Side-chain swaps in a minibinder against bis(5'-nucleosyl)-tetraphosphatase

The target is a bacterial bis(5'-nucleosyl)-tetraphosphatase (asymmetrical).

Target sequence: MRREKSCGAIVYREGHGQIELLLIKHRFGGHWSFPKGHMESGETEVQTALREVKEETGLSIQLEEGFRECVEYFPKPYIKKQVVYFLGRSLGDEAHRQEEEISELRWVPLADAQRMVTFSNDKNLLKEARKRLFPGPADEAPAQETHRKERGGSFR

Starting binder sequence: MKRPKTERELEDELIREAEPFFDEVLRHVKANPRIMKAYEKALADPDDDVQEDGQQILKEELSGLSAETVDQLLFGFKALITLYMRSQ

Predicted complex (target, then binder):
């Protein structure tokens, strides 16, 4: 079994009294998603995410502490791939798409992002980002971040 | 670092290891319309995002099973799709 890893981020900004998220659309496929790419030799997950966001969108971002969402799947039977997403605030740079791969960049309100993404993982990522960015009054206490069994064992 | 297997040899080995899970995967496909739709899309479209989405849907629909069982079913799911695509 071979392993692959990609890292990226949900990028947001605060504007006009609301949170806006950056969505990208690749030239092929036509799906709205988040920037991500392959981890290079010697990089950390954070370094990969920051580099990929910069390469694909031109943006520098500040990552939110404590947000790390991970998914695993098989792109081929002999490859298990992990994709790690962080949550990052844009540092005010104007976004510029990587023209070879990205057909469009769009800043959208969080609610619109929920309707625009197609795939279940992206919908789940938005749900987790919403929880982080808009905690309810009862949820402002530190999350009970136990090491959930789903990371190395059975779920229940 | 040592002897690398070819991609085809690795694929054949892993498909053979996944065979015990095929019947259960197909039972879930037949019993669950959301899984069936995901499976049909994945058979028709090799795009990596479509493949990932199909596996995510399987995880969501089977969230009551152990993580190990779900991982084995994802493995079988991908192996079945790979076999189908070879026959095209």
């Amino acid at each position: 079994m071979r392993r692959e890893k990609s890292c990226g981020a949900i990028v947001y900004r605060e504007g006009h009294g609301q949170i806006e998220l950056l969505l990208i659309k690749h030239r092929f496929g036509g799906h709205w998603s988040f920037p991500k790419g392959h981890m290079e030799s010697g990089e950390t997950e954070v370094q990969t995410a920051l580099r990929e966001v910069k390469e694909e969108t031109g943006l520098s971002i500040q990552l939110e502490e404590g947000f790390r969402e991970c998914v695993e799947y098989f792109p081929k039977p002999y490859i298990k791939k992990q994709v790690v997403y962080f949550l990052g605030r844009s540092l005010g740079d104007e976004a510029h798409r990587q023209e070879e791969e990205i057909s469009e960049l769009r800043w959208v309100p969080l609610a619109d992002a929920q309707r625009m993404v197609t795939f279940s993982n992206d919908k789940n990522l938005l749900k987790e980002a919403r929880k982080r960015l808009f905690p309810g009054p009862a949820d402002e206490a530190p999350a009970q971040e136990t090491h959930r069994k789903e990371r190395g064992g059975s779920f229940r | 670092m040592k002897r690398p297997k070819t991609e085809r040899e690795l694929e054949d080995e892993l498909i053979r290891e996944a065979e015990p899970f095929f019947d259960e995967v197909l039972r879930h496909v037949k019993a669950n319309p959301r899984i069936m739709k995901a499976y049909e899309k994945a058979l028709a479209d090799p795009d990596d995002d479509v493949q990932e989405d199909g596996q995510q849907i399987l995880k969501e629909e089977l969230s009551g099973l152990s993580a190990e069982t779900v991982d084995q079913l994802l493995f079988g799911f991908k192996a079945l799709i790979t076999l189908y695509m070879r026959s095209q």

All structures and binding effects described here are computed predictions, and none has been measured.

Swap in Asp48Glu, on helix 3 of the starting binder, and the design ends up a far stronger predicted binder. The aspartate only grazes the target's Tyr73 and Pro75. Glutamate, longer by a methylene group, lies against both, accepts a hydrogen bond from Tyr73 and forms a salt bridge with the target's Lys81. Since the charge is unchanged, the gain most likely comes from reach, with the carboxylate now arriving where its partners are. This design becomes the baseline, and Glu48 is carried forward.

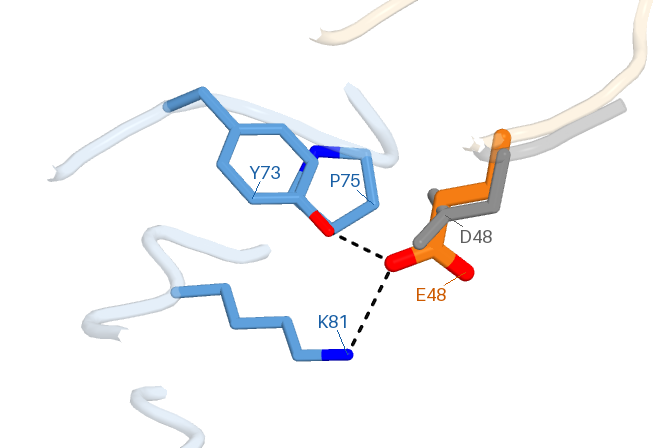
Asp48Glu, with the old side chain in gray, the new one in orange, and the target's Tyr73, Pro75 and Lys81 in blue. Each close-up shows one of several predicted models, with close polar atoms joined by dashes; the description keeps to bonds found in a majority of the models.

If Glu60Asp is applied to helix 3 of the baseline, binding is expected to drop sharply. Glutamate makes only glancing contact with the target's Ser120, and aspartate does little more, brushing Ser120 and Asn124. Elsewhere, the binder's Glu52 even gains a salt bridge to the target's Lys36. These contacts do not explain the loss, and the baseline keeps Glu60.

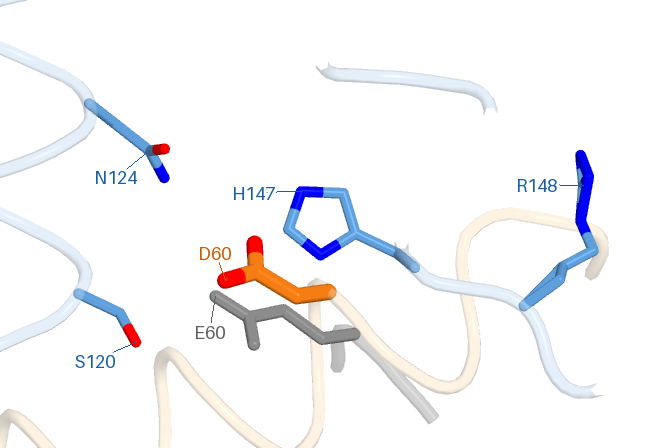
Glu60Asp, shown with the target's Ser120, Asn124, His147 and Arg148.

For the Lys78Phe design, changed on helix 4, the computed result is a large loss of binding relative to the baseline. Lysine rests along the target's loop residues Phe74, Lys76 and Pro77 and donates a hydrogen bond to the backbone of Pro75. Phenylalanine covers the same stretch but has no donor in its side chain. New contacts from the binder's Glu52 to the target's Asn121, and from the binder's Phe75 to Pro77, do not compensate. Packing alone appears insufficient at this position, and the lysine stays.

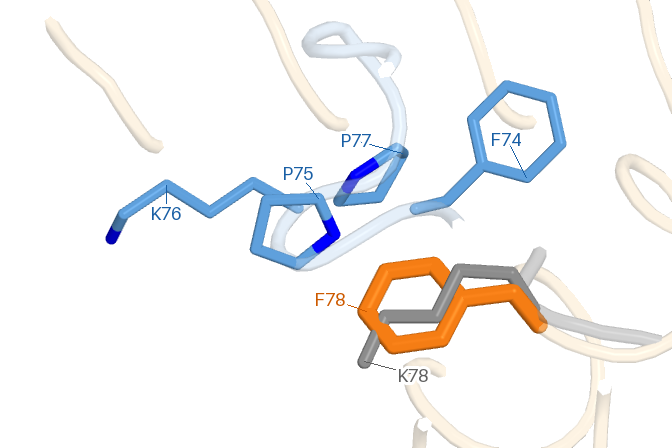
Lys78Phe beside the target's Phe74, Pro75, Lys76 and Pro77.

Swap in Lys59Gln on helix 3 and the binder is predicted to end up much weaker. In the baseline, this lysine donates a hydrogen bond to the backbone of Glu72, in a strand of the target. The glutamine design has no reliably modelled binding position, so its contacts cannot be read. Glutamine can also donate hydrogen bonds, but it is shorter and uncharged, and may fail to reach the strand. The swap is set aside.

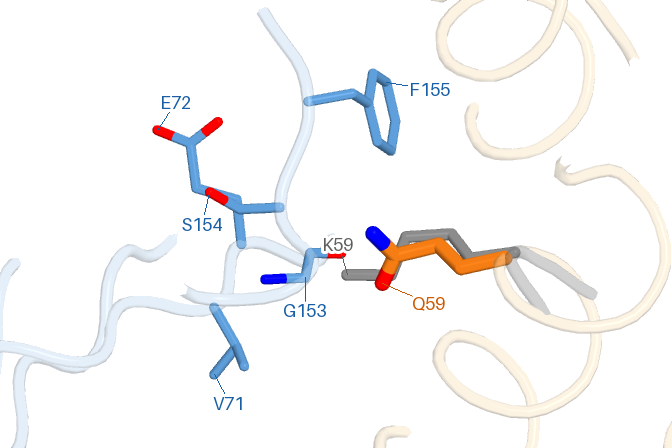
Lys59Gln laid onto the baseline's pose, with target residues including Val71 and Glu72.

If Gln55Ile is applied to helix 3, predicted binding falls steeply. The glutamine lies against the target's Tyr73 and Phe74 while hydrogen bonding to the backbone of Phe74. With isoleucine, the arrangement of the complex becomes uncertain. Aromatic neighbours might seem to invite a hydrophobic residue, but isoleucine branches close to its own backbone and has no amide, so it probably reproduces neither the fit nor the polar link. The binder retains Gln55.

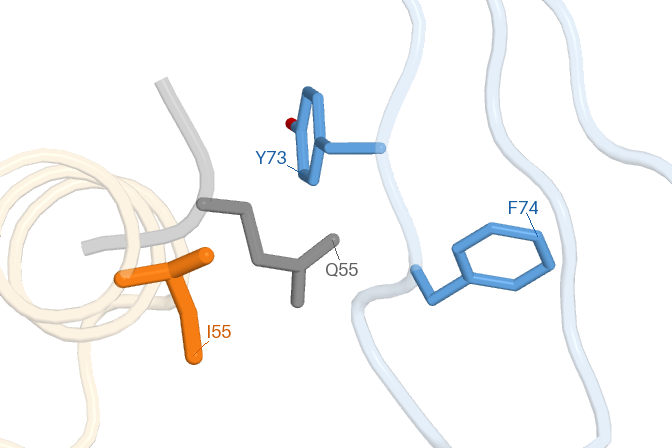
Gln55Ile next to the target's Tyr73 and Phe74.

When binding is examined for Asp71Phe, on helix 4, the prediction is approximate parity with the baseline. Aspartate forms a salt bridge with the target's Lys80, whereas phenylalanine leans on that lysine and on the target's Phe74. The binder's Glu60 also picks up hydrogen bonds to the target's Ser120 and Asn124. The new contacts plausibly offset the lost charge pair, but they bring no clear advantage, and the baseline is unchanged.

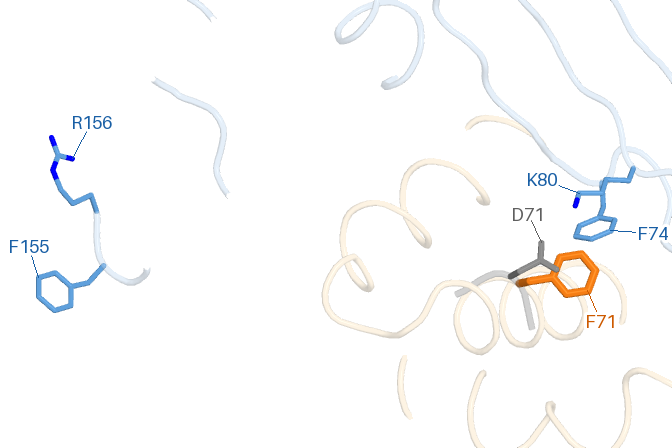
Asp71Phe, shown with the target's Phe74, Lys80, Phe155 and Arg156.

Swap in Leu74Phe on helix 4 and the modelled binder comes out far weaker. The binder's leucine sits against the target's Phe74, which happens to share its number. Aromatic rings often pack well together, yet this design cannot be placed on the target with confidence. A broad, rigid ring may be hard to accommodate in this space, and the swap is dropped.

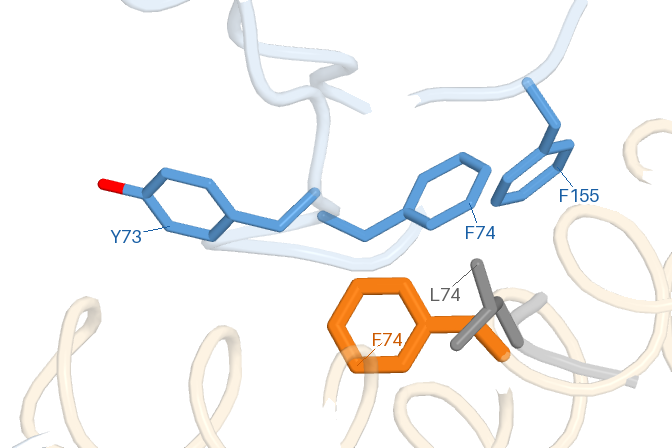
The binder's Leu74Phe laid onto the baseline's pose, with the target's Tyr73, Phe74 and Phe155.

If Asp53Glu is applied to helix 3, binding is predicted to go down by a wide margin. Aspartate nestles against the target's Phe119 and hydrogen bonds to both the backbone and the side chain of Ser120, at the start of a target helix. The glutamate design yields no dependable complex. The lengthening that helps at binder position 48 probably carries this carboxylate past partners it already meets well, so Asp53 remains.

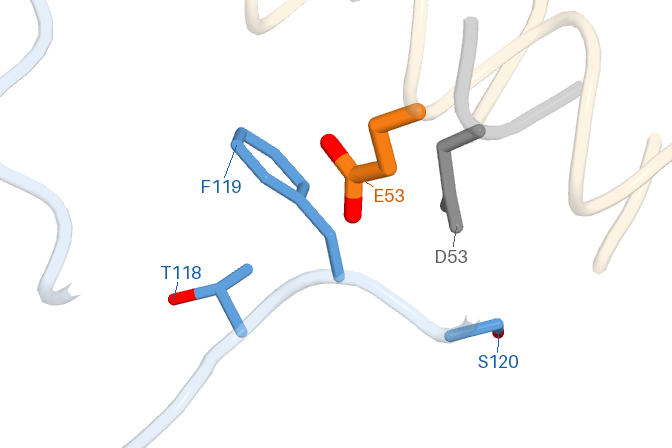
Asp53Glu beside the target's Thr118, Phe119 and Ser120.

For Asp71Glu on helix 4, the predicted result is a loss of binding relative to the baseline. Either acid forms the salt bridge with the target's Lys80, but in the glutamate design the binder's Phe75 no longer rests on the target's Phe74. Keeping the charge pair with a longer side chain may come at the expense of nearby packing. The swap is not kept.

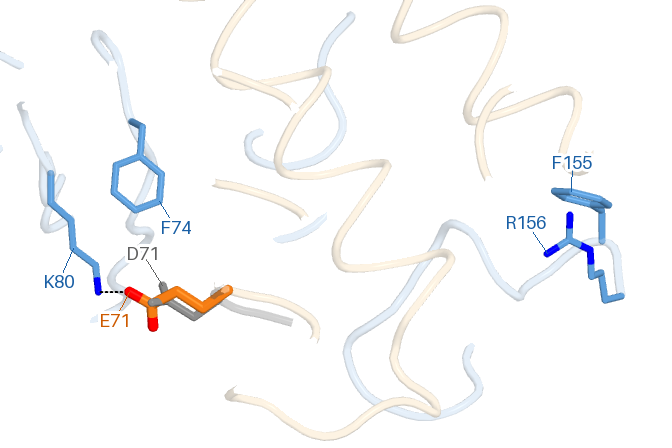
Asp71Glu with the target's Phe74, Lys80, Phe155 and Arg156.

Swap in Glu52Val on helix 3 and the binder is expected to end up weaker. Valine touches the target's Tyr73, as glutamate does, and the binder's Glu60 gains a hydrogen bond to the target's Ser120. However, the binder's Glu48 and Phe75 lose their packing against the target's Pro75 and Phe74, respectively. The short, branched residue may subtly alter how the helices sit, even though its own contact survives. The baseline stands.

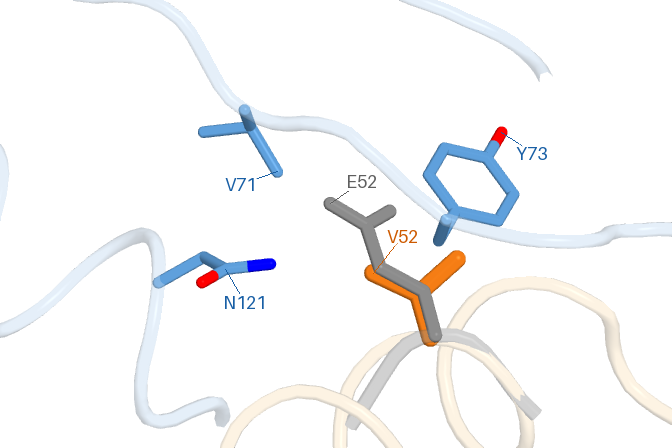
Glu52Val, shown with the target's Val71, Tyr73 and Asn121.

If Glu7Phe is applied to helix 1, computed binding goes down markedly. Glutamate both lies against the target's Tyr78 and hydrogen bonds to it, while phenylalanine preserves only the packing. Tyrosine offers a hydroxyl as well as a ring, and the result suggests that a polar partner for it matters here. The binder keeps Glu7.

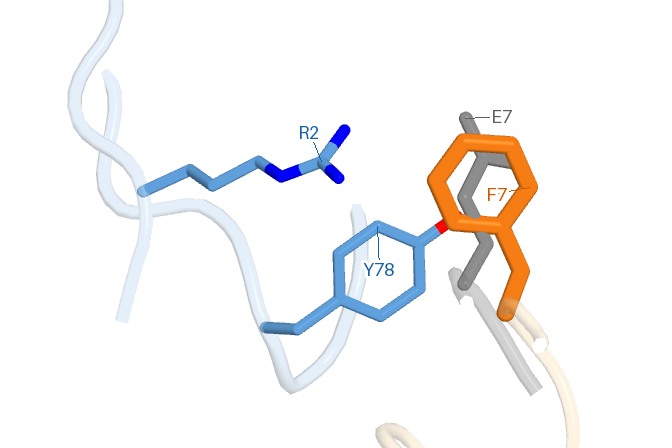
Glu7Phe near the target's Arg2 and Tyr78.

When binding is examined for Asp53Tyr, on helix 3, the prediction is a heavy loss against the baseline. No trustworthy pose emerges to show what replaces the aspartate's contacts with the target's Phe119 and Ser120. Tyrosine could in principle stack on Phe119, but it is bulky and neutral. Together with Asp53Glu, this points to a site suited to a short acid, and the aspartate stays.

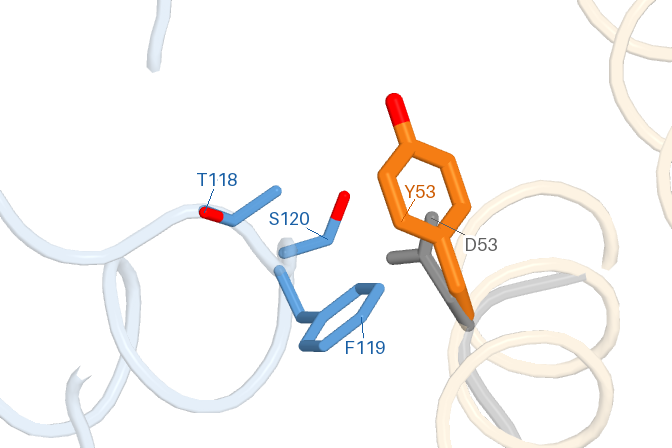
Asp53Tyr laid onto the baseline's pose, with the target's Thr118, Phe119 and Ser120.

Swap in Glu48Lys on helix 3 and the design ends up a much weaker predicted binder. Its position on the target is unresolved, but the baseline contacts suggest a reason. Glutamate pairs with the target's Lys81 and accepts a hydrogen bond from Tyr73, whereas lysine would face a like charge and cannot act as an acceptor. Glu48 is retained.

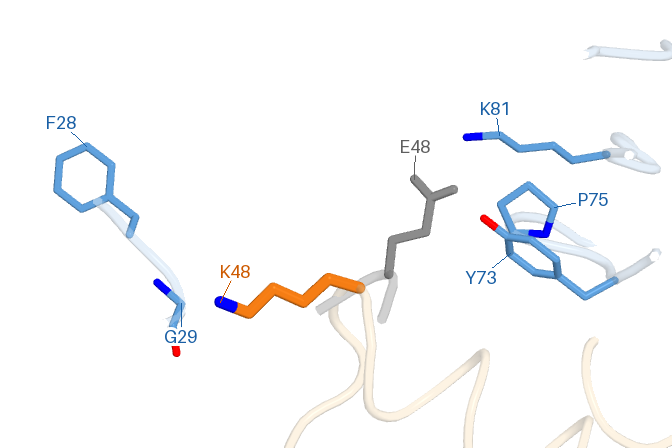
Glu48Lys laid onto the baseline's pose, with target residues including Tyr73, Pro75 and Lys81.

If Gln56Asp is applied to helix 3, binding is expected to decline greatly. Glutamine fits against the target's Ser120 and Asn121, and the aspartate design finds no convincing way to sit on the target. A shorter side chain may lose that fit, and it also puts a negative charge one helical turn from the binder's Asp53. This swap cannot separate the two effects, and it is not carried forward.

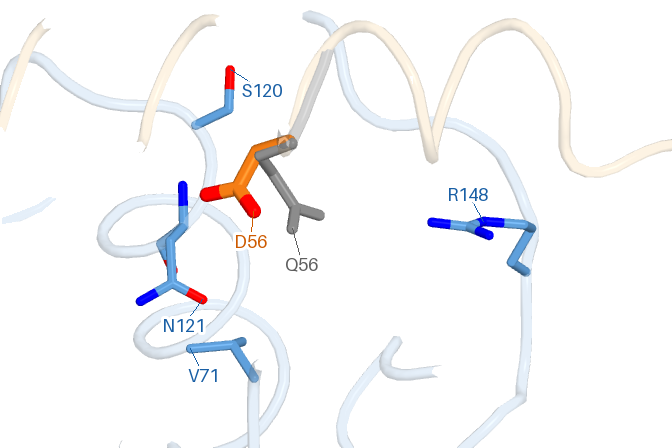
Gln56Asp laid onto the baseline's pose, with the target's Val71, Ser120, Asn121 and Arg148.

For Asp71Leu on helix 4, the modelled result is a loss of binding relative to the baseline. Leucine gives up the salt bridge to the target's Lys80 and settles against the target's Phe74, while the binder's Glu60 gains a hydrogen bond to the target's Asn124. Unlike phenylalanine at this position, leucine does not pack against Lys80, which may be why it fails to make up for the missing charge pair. Asp71 stays in place.

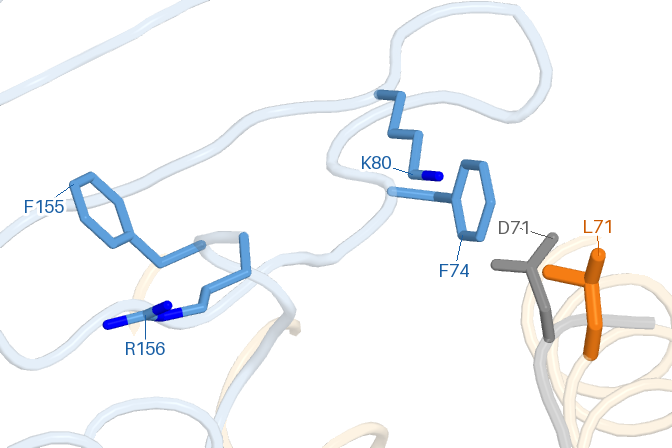
Asp71Leu, shown with the target's Phe74, Lys80, Phe155 and Arg156.

Swap in Glu48Arg on helix 3 and the binder is predicted to come out far weaker. The baseline's glutamate engages the target's Tyr73, Pro75 and Lys81, but the arginine complex is too uncertain to describe. Arginine and lysine both have ample length and both fare poorly, which suggests that reach helps here only when it delivers a negative charge. The baseline keeps its glutamate.

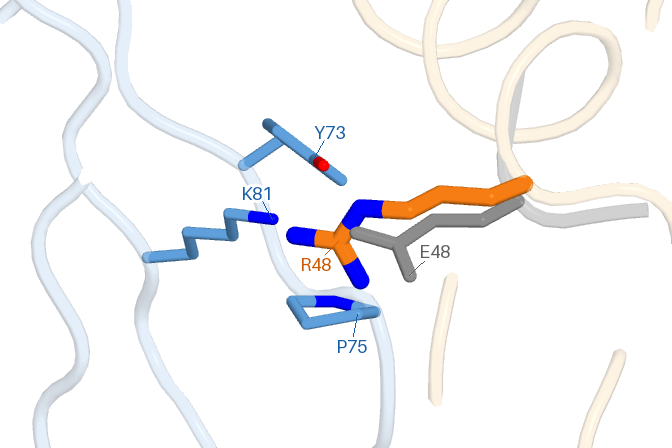
Glu48Arg laid onto the baseline's pose, with the target's Tyr73, Pro75 and Lys81.

If Lys78Gln is applied to helix 4, predicted binding drops a long way. Glutamine could in principle supply the hydrogen bond that lysine gives to the backbone of the target's Pro75, yet no well-defined complex results. Read alongside Lys78Phe, this implies that neither packing surface nor a neutral donor is enough, and that the loop prefers lysine's long chain and charged tip together. The swap is set aside.

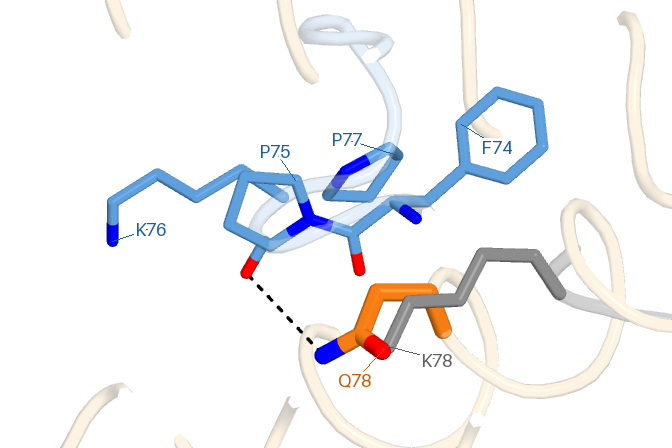
Lys78Gln beside the target's Phe74, Pro75, Lys76 and Pro77.

When binding is examined for Leu74Lys, on helix 4, the prediction is a large gain over the baseline. Lysine preserves leucine's packing against the target's Phe74 and adds a hydrogen bond to the backbone of the target's Glu72. The binder's Lys59 gives up its own bond to that backbone, and the binder's Asp71 comes into contact with the target's Phe74. Since the backbone bond changes hands, the benefit may lie in its geometry, or in having one flexible side chain serve both the ring and the strand. This design becomes the baseline.

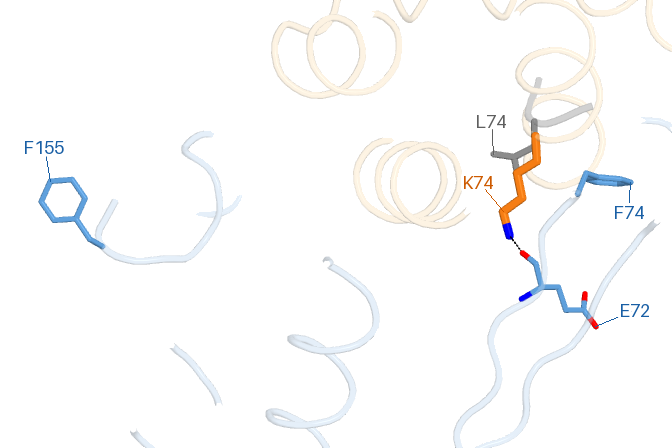
The binder's Leu74Lys with the target's Glu72, Phe74 and Phe155.

The best design overall combines Asp48Glu and Leu74Lys. It is predicted to bind far more strongly than the starting binder, and its interface is modelled with confidence.

Final binder sequence: MKRPKTERELEDELIREAEPFFDEVLRHVKANPRIMKAYEKALADPDEDVQEDGQQILKEELSGLSAETVDQLKFGFKALITLYMRSQ

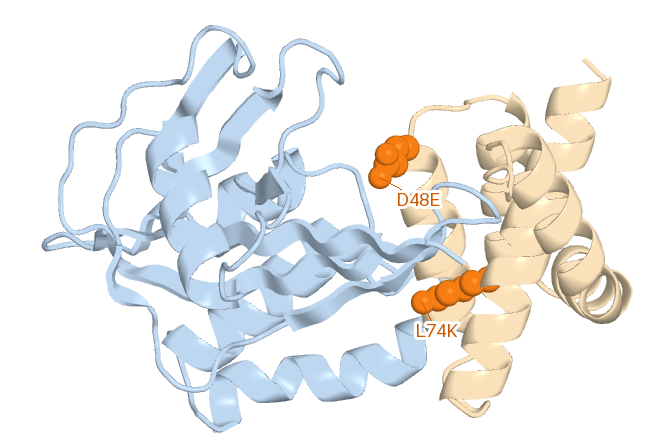
The whole final complex, with the target in pale blue, the binder in pale orange, and the side chains changed by Asp48Glu and Leu74Lys as orange spheres.

The predictions favor a binder that combines packing with well-placed polar groups along the target's Glu72 to Lys81 and around its Phe119 to Asn121. On binder helix 3, this means a long acid at position 48 for the target's Tyr73 and Lys81, and a short acid at 53 for its Phe119 and Ser120. Glutamine is favored at 55 for the backbone of the target's Phe74, and at 56 for its Ser120 and Asn121. On helix 4, lysines at 74 and 78 lay their chains against the target's loop and offer their tips to the backbones of Glu72 and Pro75. On helix 1, Glu7 supplies a polar partner for the target's Tyr78 and, in the final model, pairs with its Arg2, while the binder's Leu10, Glu11 and Leu14 pack around that tyrosine.

The predictions weigh against a positive charge at binder position 48, larger residues at 53, a short acid at 56, a rigid ring at 74, and hydrophobic replacements for the hydrogen-bonding side chains at 7, 55 and 78. They also prefer lysine to glutamine at 59 and 78, and glutamate to the alternatives tried at 52 and 60, although Lys59 is tested only while Leu74 is present. Binder position 71 tolerates phenylalanine but does less well with glutamate or leucine. Even beside this target's aromatic residues, the favored side chain is often one that packs along its length and ends in a polar group at just the distance its partner requires.